Student: Which surface does this minibinder cover? The target is a Bacteroidota sensor of an ECF-type sigma factor, possibly just one domain.

Target: MKKYCLLIIIFVFSLATATAQENRREVIAAQKVAYFTRQLSLSPQEARLFWPVYDEFTAKRDKIVEQRNTITRNVGKNFRNMSEKELEEAGDELIRLNLQEAELKAEYHNKFKEVLTPSKVVRLYHAENGFKNYLLNQLRSRRENMQANQRRKFQ

Starting binder: MEFDEKDKEIISMLSPEDAEQYKEIKEILEDEGIEFDQDEAKSVFLSGPNGDYALADYLEDKLADLPD

Co-folded model of the target and the binder:
Amino acid sequence: MKKYCLLIIIFVFSLATATAQENRREVIAAQKVAYFTRQLSLSPQEARLFWPVYDEFTAKRDKIVEQRNTITRNVGKNFRNMSEKELEEAGDELIRLNLQEAELKAEYHNKFKEVLTPSKVVRLYHAENGFKNYLLNQLRSRRENMQANQRRKFQ
Amino acid sequence: MEFDEKDKEIISMLSPEDAEQYKEIKEILEDEGIEFDQDEAKSVFLSGPNGDYALADYLEDKLADLPD
């Protein structure tokens, strides 16, 4: 009986922590949707047309970003042991990936123009910087709350 | 907060704005007890034309993994 109670408590605690992390990821995803919807002033019709296009774009961009990150991490870890030829090849591939992304952005710029007004397309390009700053501010706020709690604890 | 020689090397490759953000993120994550992987951060900050998107994606992951 006591053995099974401990196992049940451990299982419930593990499930509760996994559920809390999944909930936090869902909250952040909802914040992203809300932030972009507000910044672009998306109507319901625009949102229905925009989000599938934006999600397709970001899925393709994520692949290019992952390829670039792989090269950058390898160079960062192995720079001192890489030959000049290996470094040349890494540089060539980084430039090729930058070009590939520019071509992707140009393709999707045309697709965004099909579903958004020109002003909202310009707002889209600012929204990614704004959302980065929004997330950075959330991180700052968590640190400030921790520091305020520590001051209260010791006073 | 102390920045080691690898941090200083990475920071030297960044714009002043990006260097400031690198330092701030490192300090906050380490204060929260989250490991700050310098190679991961370097690749994010040196993403080229993807800078803001890559950093937002990075921050989404770090915020989701913060302890309660």

Tutor: It covers a helical surface rich in arginine and lysine, with a hydrophobic patch around the target's Phe131, Leu135, Leu136 and Leu139. All structures and binding outcomes here are computed, not measured. Each variant is compared with the reference, the best design so far.

Student: How does binding shift, if at all, with p.Gln21Asn and p.Asp61Lys?

Tutor: Predicted binding shifts upward, making this the reference. In binder helix 2, the shorter Asn21 only grazes target Leu136, while in helix 4, Lys61 gives up a salt bridge to target Arg25. These losses don't explain the gain.

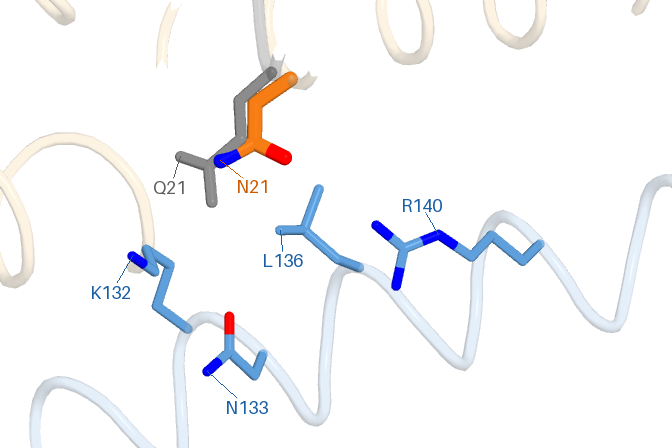
The p.Gln21Asn site, with the old side chain gray, the new one orange, and target residues including Leu136 and Arg140 blue. Throughout, dashed lines are the polar contacts of just the one model drawn; the text goes by what most predictions agree on, which may be fewer bonds.

Student: Suppose p.Ile28Asp and p.Ser43Gln are introduced. What happens?

Tutor: Binding would probably weaken. In helix 3, Gln43 adds hydrogen bonds. In helix 2, Asp28 pairs with target Arg143 but loses isoleucine's packing on Arg140, and its charge may sit poorly against Leu139.

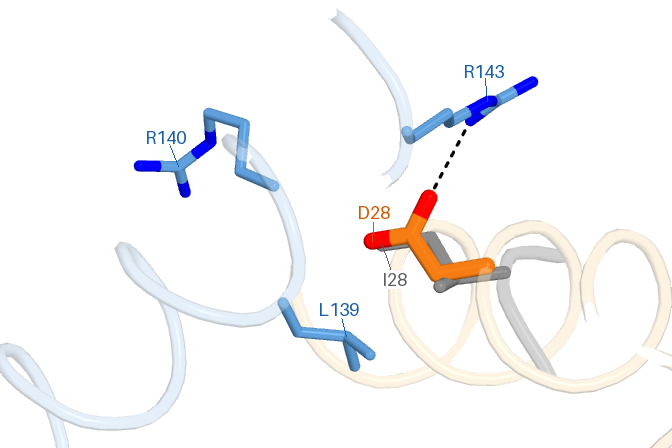
The p.Ile28Asp substitution beside target Leu139, Arg140 and Arg143.

Student: Evaluate p.Leu55Phe with p.Pro67Asp against the reference.

Tutor: It probably underperforms by far. Phe55 in helix 4 adds contact with target Leu136, and Asp67 in the tail trades a backbone hydrogen bond to target Arg142 for a salt bridge. Binder Glu32 loses its own bridge to that arginine, so the acids may compete.

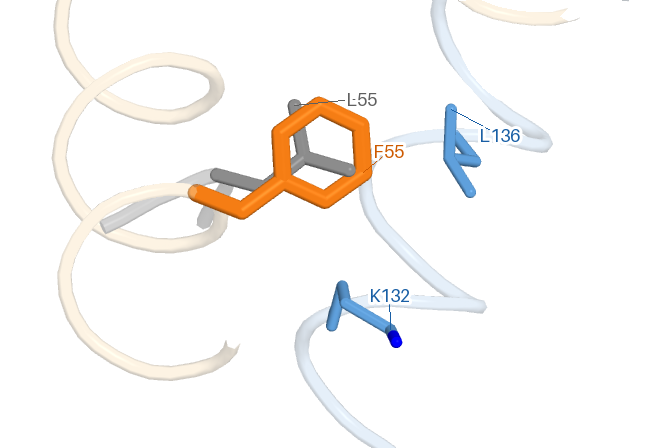
The p.Leu55Phe substitution beside target Lys132 and Leu136.

Student: Does binding shift with p.Ile28Tyr and p.Tyr53Asp?

Tutor: It shifts sharply downward in the prediction. Tyr28 exchanges target Arg140 for Arg142. In helix 4, Asp53 bridges to target Arg61 but loses tyrosine's hydrogen bond to Asp62 and lies near Glu128, which may repel it.

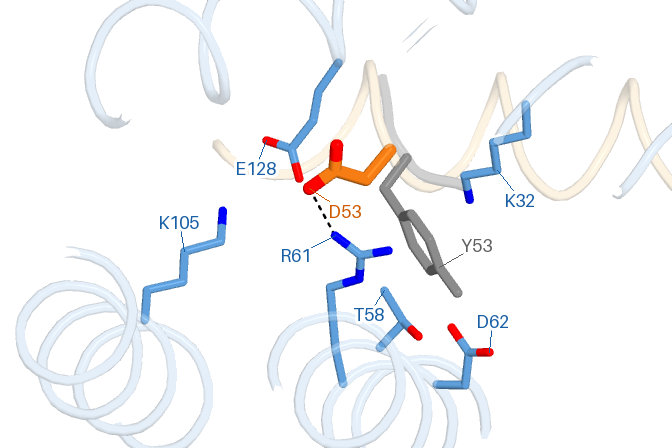
The p.Tyr53Asp substitution with target Arg61, Asp62 and Glu128.

Student: What if we introduce p.Leu46Tyr and p.Tyr53Phe?

Tutor: Binding would likely weaken. Position 46 in helix 3 has little target contact either way. Phe53 still rests on target Arg61 but cannot hydrogen-bond to Asp62, suggesting the hydroxyl matters, though it isn't changed alone.

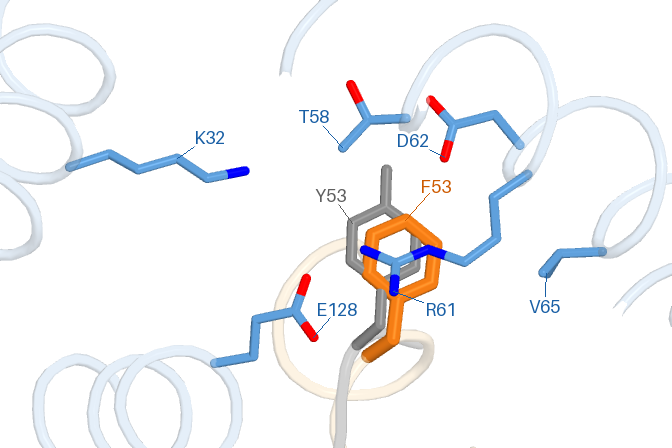
The p.Tyr53Phe substitution with target Arg61, Asp62 and Val65.

Student: How do p.Glu32Met, p.Ser43Ala and p.Asp52Asn compare?

Tutor: This variant probably matches the reference, which stays. Met32 in helix 2 trades its bridge to target Arg142 for wider packing, and Ala43 packs on target Thr72 instead of hydrogen-bonding. In helix 4, Asn52 holds target Lys132 by a hydrogen bond instead of a salt bridge.

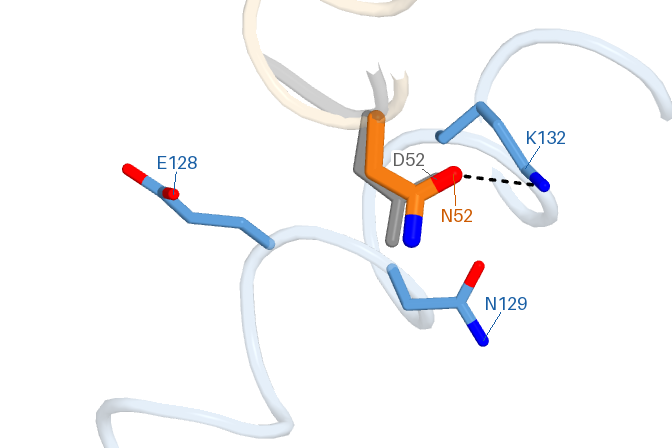
The p.Asp52Asn substitution with target Asn129 and Lys132.

Student: Which way does binding move with p.Asp52Asn and p.Asp57Leu?

Tutor: Upward, by prediction, and both are carried forward. Asn52 again hydrogen-bonds to target Lys132. Asp57 in helix 4 has no steady partner, whereas leucine packs against target Asp62 and Val65, a plausible source of the gain. Binder Lys61 also pairs with target Glu66.

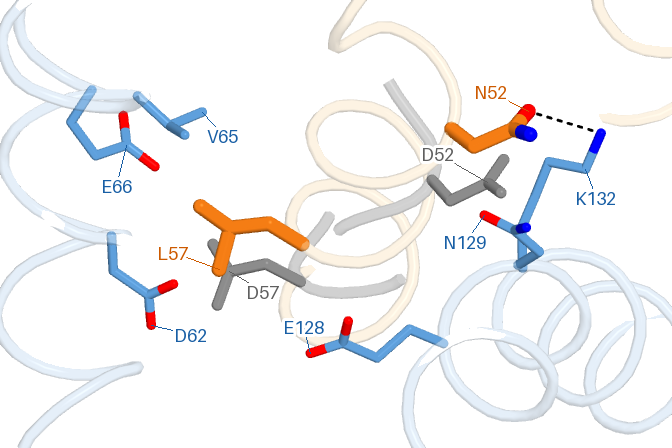
The p.Asp52Asn and p.Asp57Leu substitutions with target Asp62, Val65 and Lys132.

Student: Suppose we make p.Asn50Asp and p.Leu63Tyr.

Tutor: Binding would probably weaken. Asp50, in the loop before helix 4, bridges to target Arg61 and Lys105 but faces the like-charged Glu101, asparagine's hydrogen-bond partner. Tyr63 in helix 4 loses target Leu135, perhaps fitting the hydrophobic patch less well than leucine.

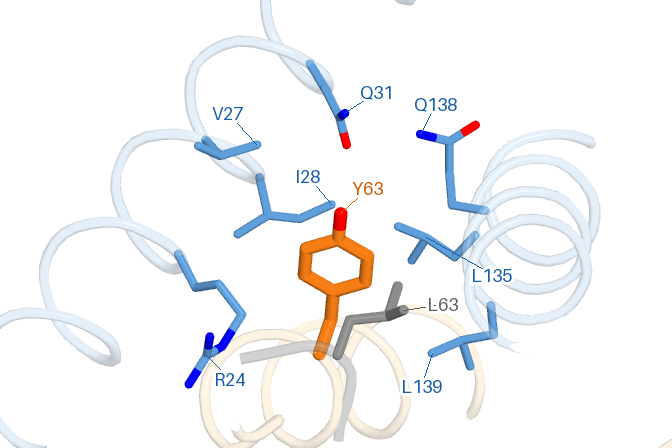
The p.Leu63Tyr substitution with target Ile28, Leu135 and Leu139.

Student: Evaluate p.Glu17Gln with p.Ala64Asp.

Tutor: It probably falls far below the reference. Neutral Gln17 in helix 2 loses the bridge to target Lys132. Asp64 in helix 4 bridges to target Arg25 but forfeits alanine's packing there and its backbone hydrogen bond to Arg24.

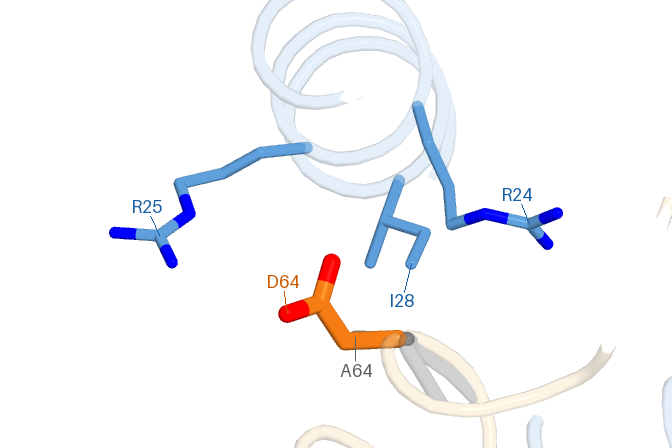
The p.Ala64Asp substitution beside target Arg24 and Arg25.

Student: How does binding shift with p.Asn21Glu, p.Glu60Leu and p.Leu63Phe?

Tutor: Steeply downward, in the model. Glu21 pairs with target Lys132 while binder Glu17 lets go. Leu60 in helix 4 loses target Lys32 and Ile28. Phe63 keeps leucine's partners, so the contacts cannot show whether its bulk hurts.

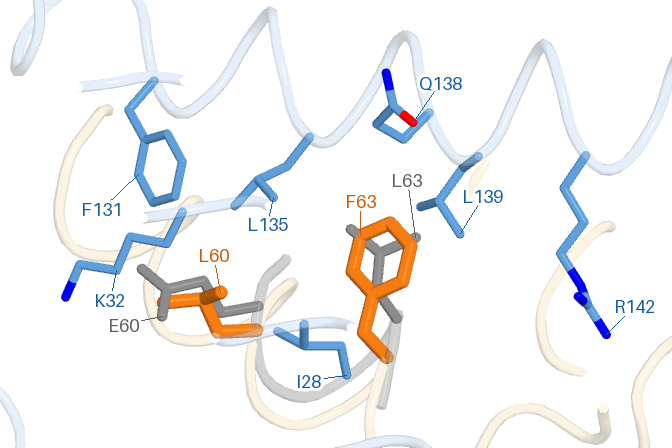
The p.Leu63Phe and p.Glu60Leu substitutions with target Ile28, Phe131 and Leu135.

Student: What would p.Ile28Leu and p.Glu40Asp do?

Tutor: They would likely weaken binding. Leu28 keeps isoleucine's partners, and Asp40 in helix 3 gains a bridge to target Arg73. However, binder Glu60 leaves target Phe131 and Leu135, and binder Ala64 loses its backbone bond, suggesting helix 4 sits less well.

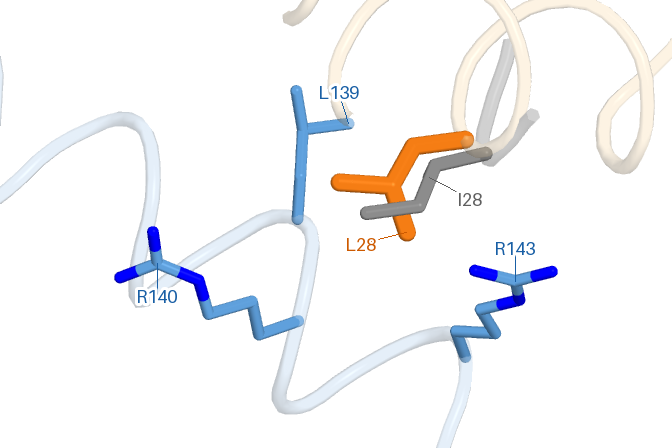
The p.Ile28Leu substitution beside target Leu139, Arg140 and Arg143.

Student: How does a variant with p.Ile25Leu, p.Tyr53Glu and p.Leu63Tyr compare?

Tutor: It probably underperforms the reference badly. Leu25 in helix 2 slips off target Leu136. Tyr63 reaches target Gln31 but loses Leu135 and Gln138. Glu53 abandons tyrosine's contacts for bridges to target Arg68 and Lys105, near the acidic Glu101. Charge pairs seem not to replace the lost packing.

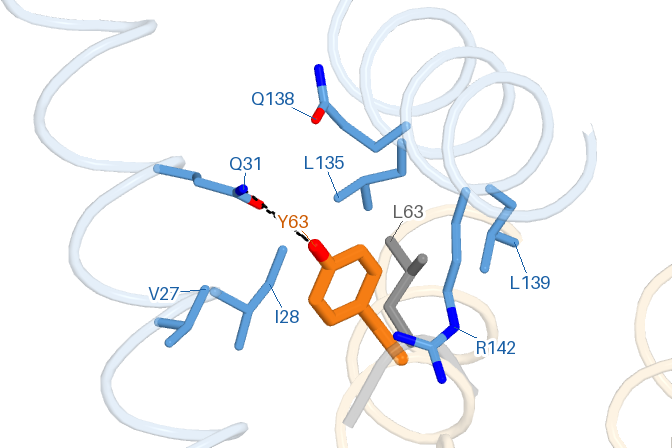
The p.Leu63Tyr substitution with target Gln31, Leu135 and Leu139.

Student: Is there any shift with p.Asn21Tyr and p.Tyr53Val?

Tutor: A downward one is predicted. Tyr21 packs on target Leu136, but small, nonpolar Val53 keeps only target Arg61, losing Val65 and the Asp62 hydrogen bond.

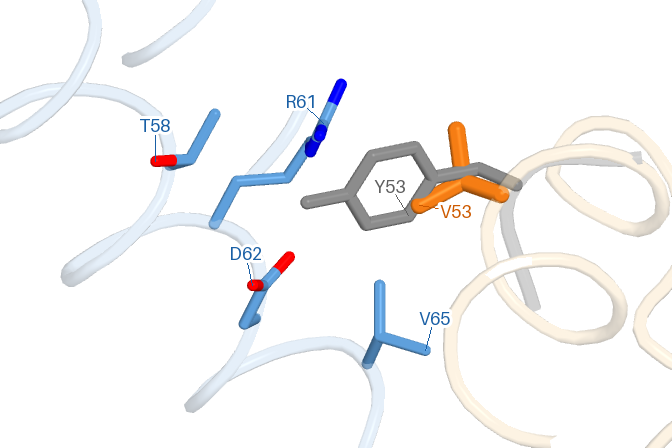
The p.Tyr53Val substitution with target Arg61, Asp62 and Val65.

Student: Suppose p.Glu24Arg, p.Glu40Leu and p.Glu60Asp go in.

Tutor: Binding would probably weaken greatly, and the model cannot place this variant reliably, so explanations are tentative. Binder Arg24 in helix 2 might repel glutamate's partner, target Arg140, and Asp60 may be too short for its contacts. Glu40 only brushes the target to begin with.

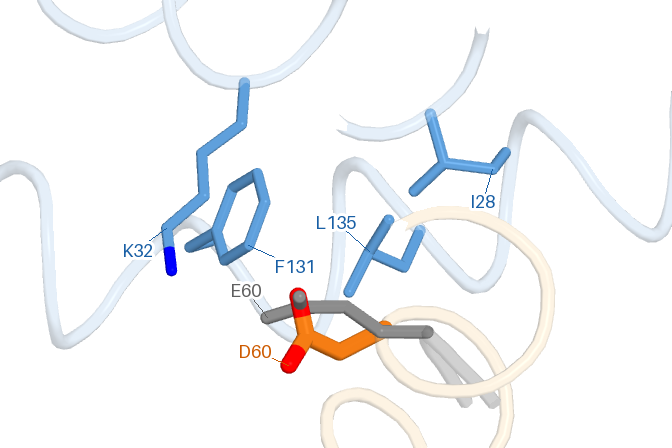
The p.Glu60Asp substitution, laid onto the earlier design's pose, with target Ile28, Lys32 and Phe131.

Student: Evaluate p.Glu24Val with p.Leu55Ala.

Tutor: It probably trails the reference by far, again with no trustworthy placement. Valine cannot form the bridge to target Arg140, and alanine would offer target Lys132 less packing than leucine. Either could matter.

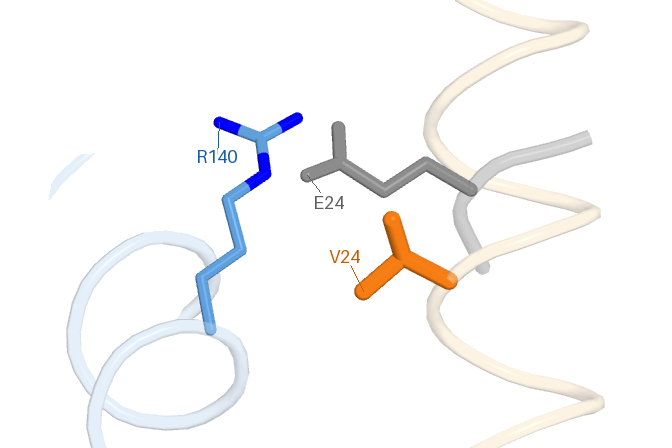
The p.Glu24Val substitution beside target Arg140.

Student: How does binding respond to p.Glu32Val, p.Glu40His and p.Ser43Lys?

Tutor: Predicted binding shifts downward. Val32 gains packing on target Arg143 and Met146, while His40 finds no steady partner. Lys43 loses serine's hydrogen bonds and brings positive charge near target Arg73. Binder Leu57 also loses its packing.

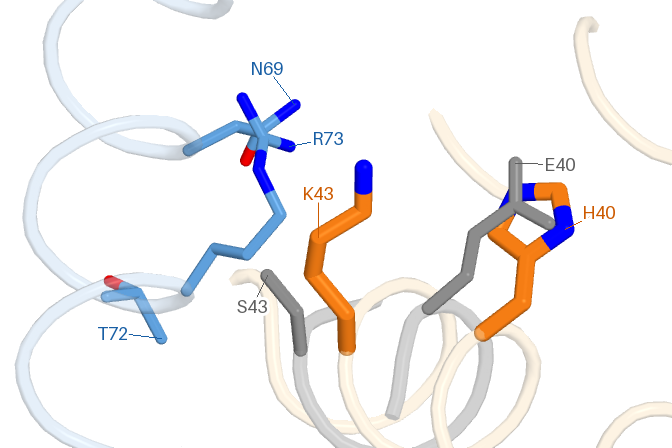
The p.Ser43Lys and p.Glu40His substitutions with target Asn69, Thr72 and Arg73.

Student: What happens if p.Glu32Met, p.Asn50Asp and p.Glu60Met are introduced?

Tutor: Binding would likely improve, giving a new reference. Met32 packs on target Arg142, Arg143 and Met146, which glutamate now only skims. Asp50 bridges to target Lys105 despite nearby Glu101. Met60 loses the bridge to target Lys32 but keeps Ile28, Phe131 and Leu135, which may suit a long, flexible, nonpolar chain. Credit cannot be divided among them.

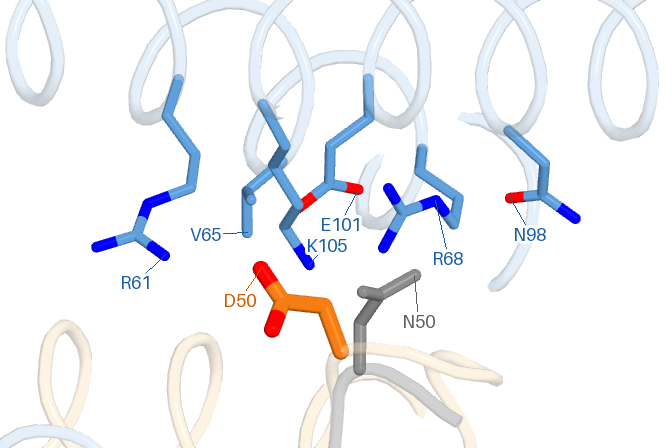
The p.Asn50Asp substitution with target Glu101 and Lys105.

Student: Evaluate p.Glu27Arg, p.Ser47Thr and p.Lys61Arg.

Tutor: This variant probably matches the reference, which is retained. Position 27 in helix 2 grazes target Arg143 either way. Thr47 in helix 3 swaps a backbone hydrogen bond to target Arg68 for a hydrogen bond to Asn69, and binder Arg61 loses the bridge to target Glu66.

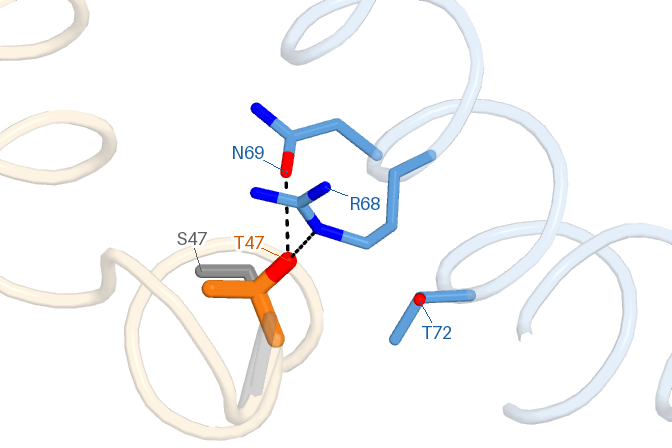
The p.Ser47Thr substitution with target Arg68 and Asn69.

Student: Which design is best overall?

Tutor: The one carrying p.Gln21Asn, p.Glu32Met, p.Asn50Asp, p.Asp52Asn, p.Asp57Leu, p.Glu60Met and p.Asp61Lys. It is predicted to bind far better than the start, with a confidently modelled interface.

Final binder: MEFDEKDKEIISMLSPEDAENYKEIKEILEDMGIEFDQDEAKSVFLSGPDGNYALALYLMKKLADLPD

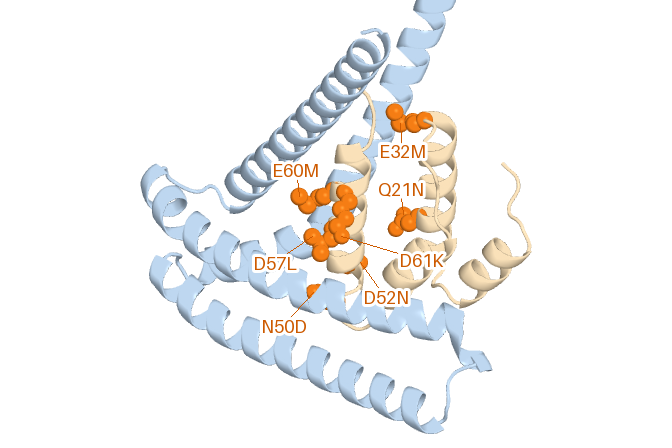
The final complex, with the target pale blue, the binder pale orange and side chains differing from the start as orange spheres.

Student: So what does this target want from a binder?

Tutor: The predictions favor nonpolar packing with well-placed charges around it, though substitutions always come in groups, so each preference is an inference. Binder Ile25, Ile28, Leu59, Met60 and Leu63 cover the hydrophobic patch. Leu55 and Met32 lie along target lysine and arginine side chains, Leu57 meets target Val65, and Tyr53 combines ring packing with a hydrogen bond to target Asp62. Acids suit binder positions 17 and 24, facing target Lys132 and Arg140, while small Ala64 sits against target Arg25.

The predictions discourage replacing binder Tyr53, Ile28 or Glu24, putting aromatics at 63, or placing lysine at 43 beside target Arg73. Even on this basic surface, avoid giving up close packing merely to add a salt bridge.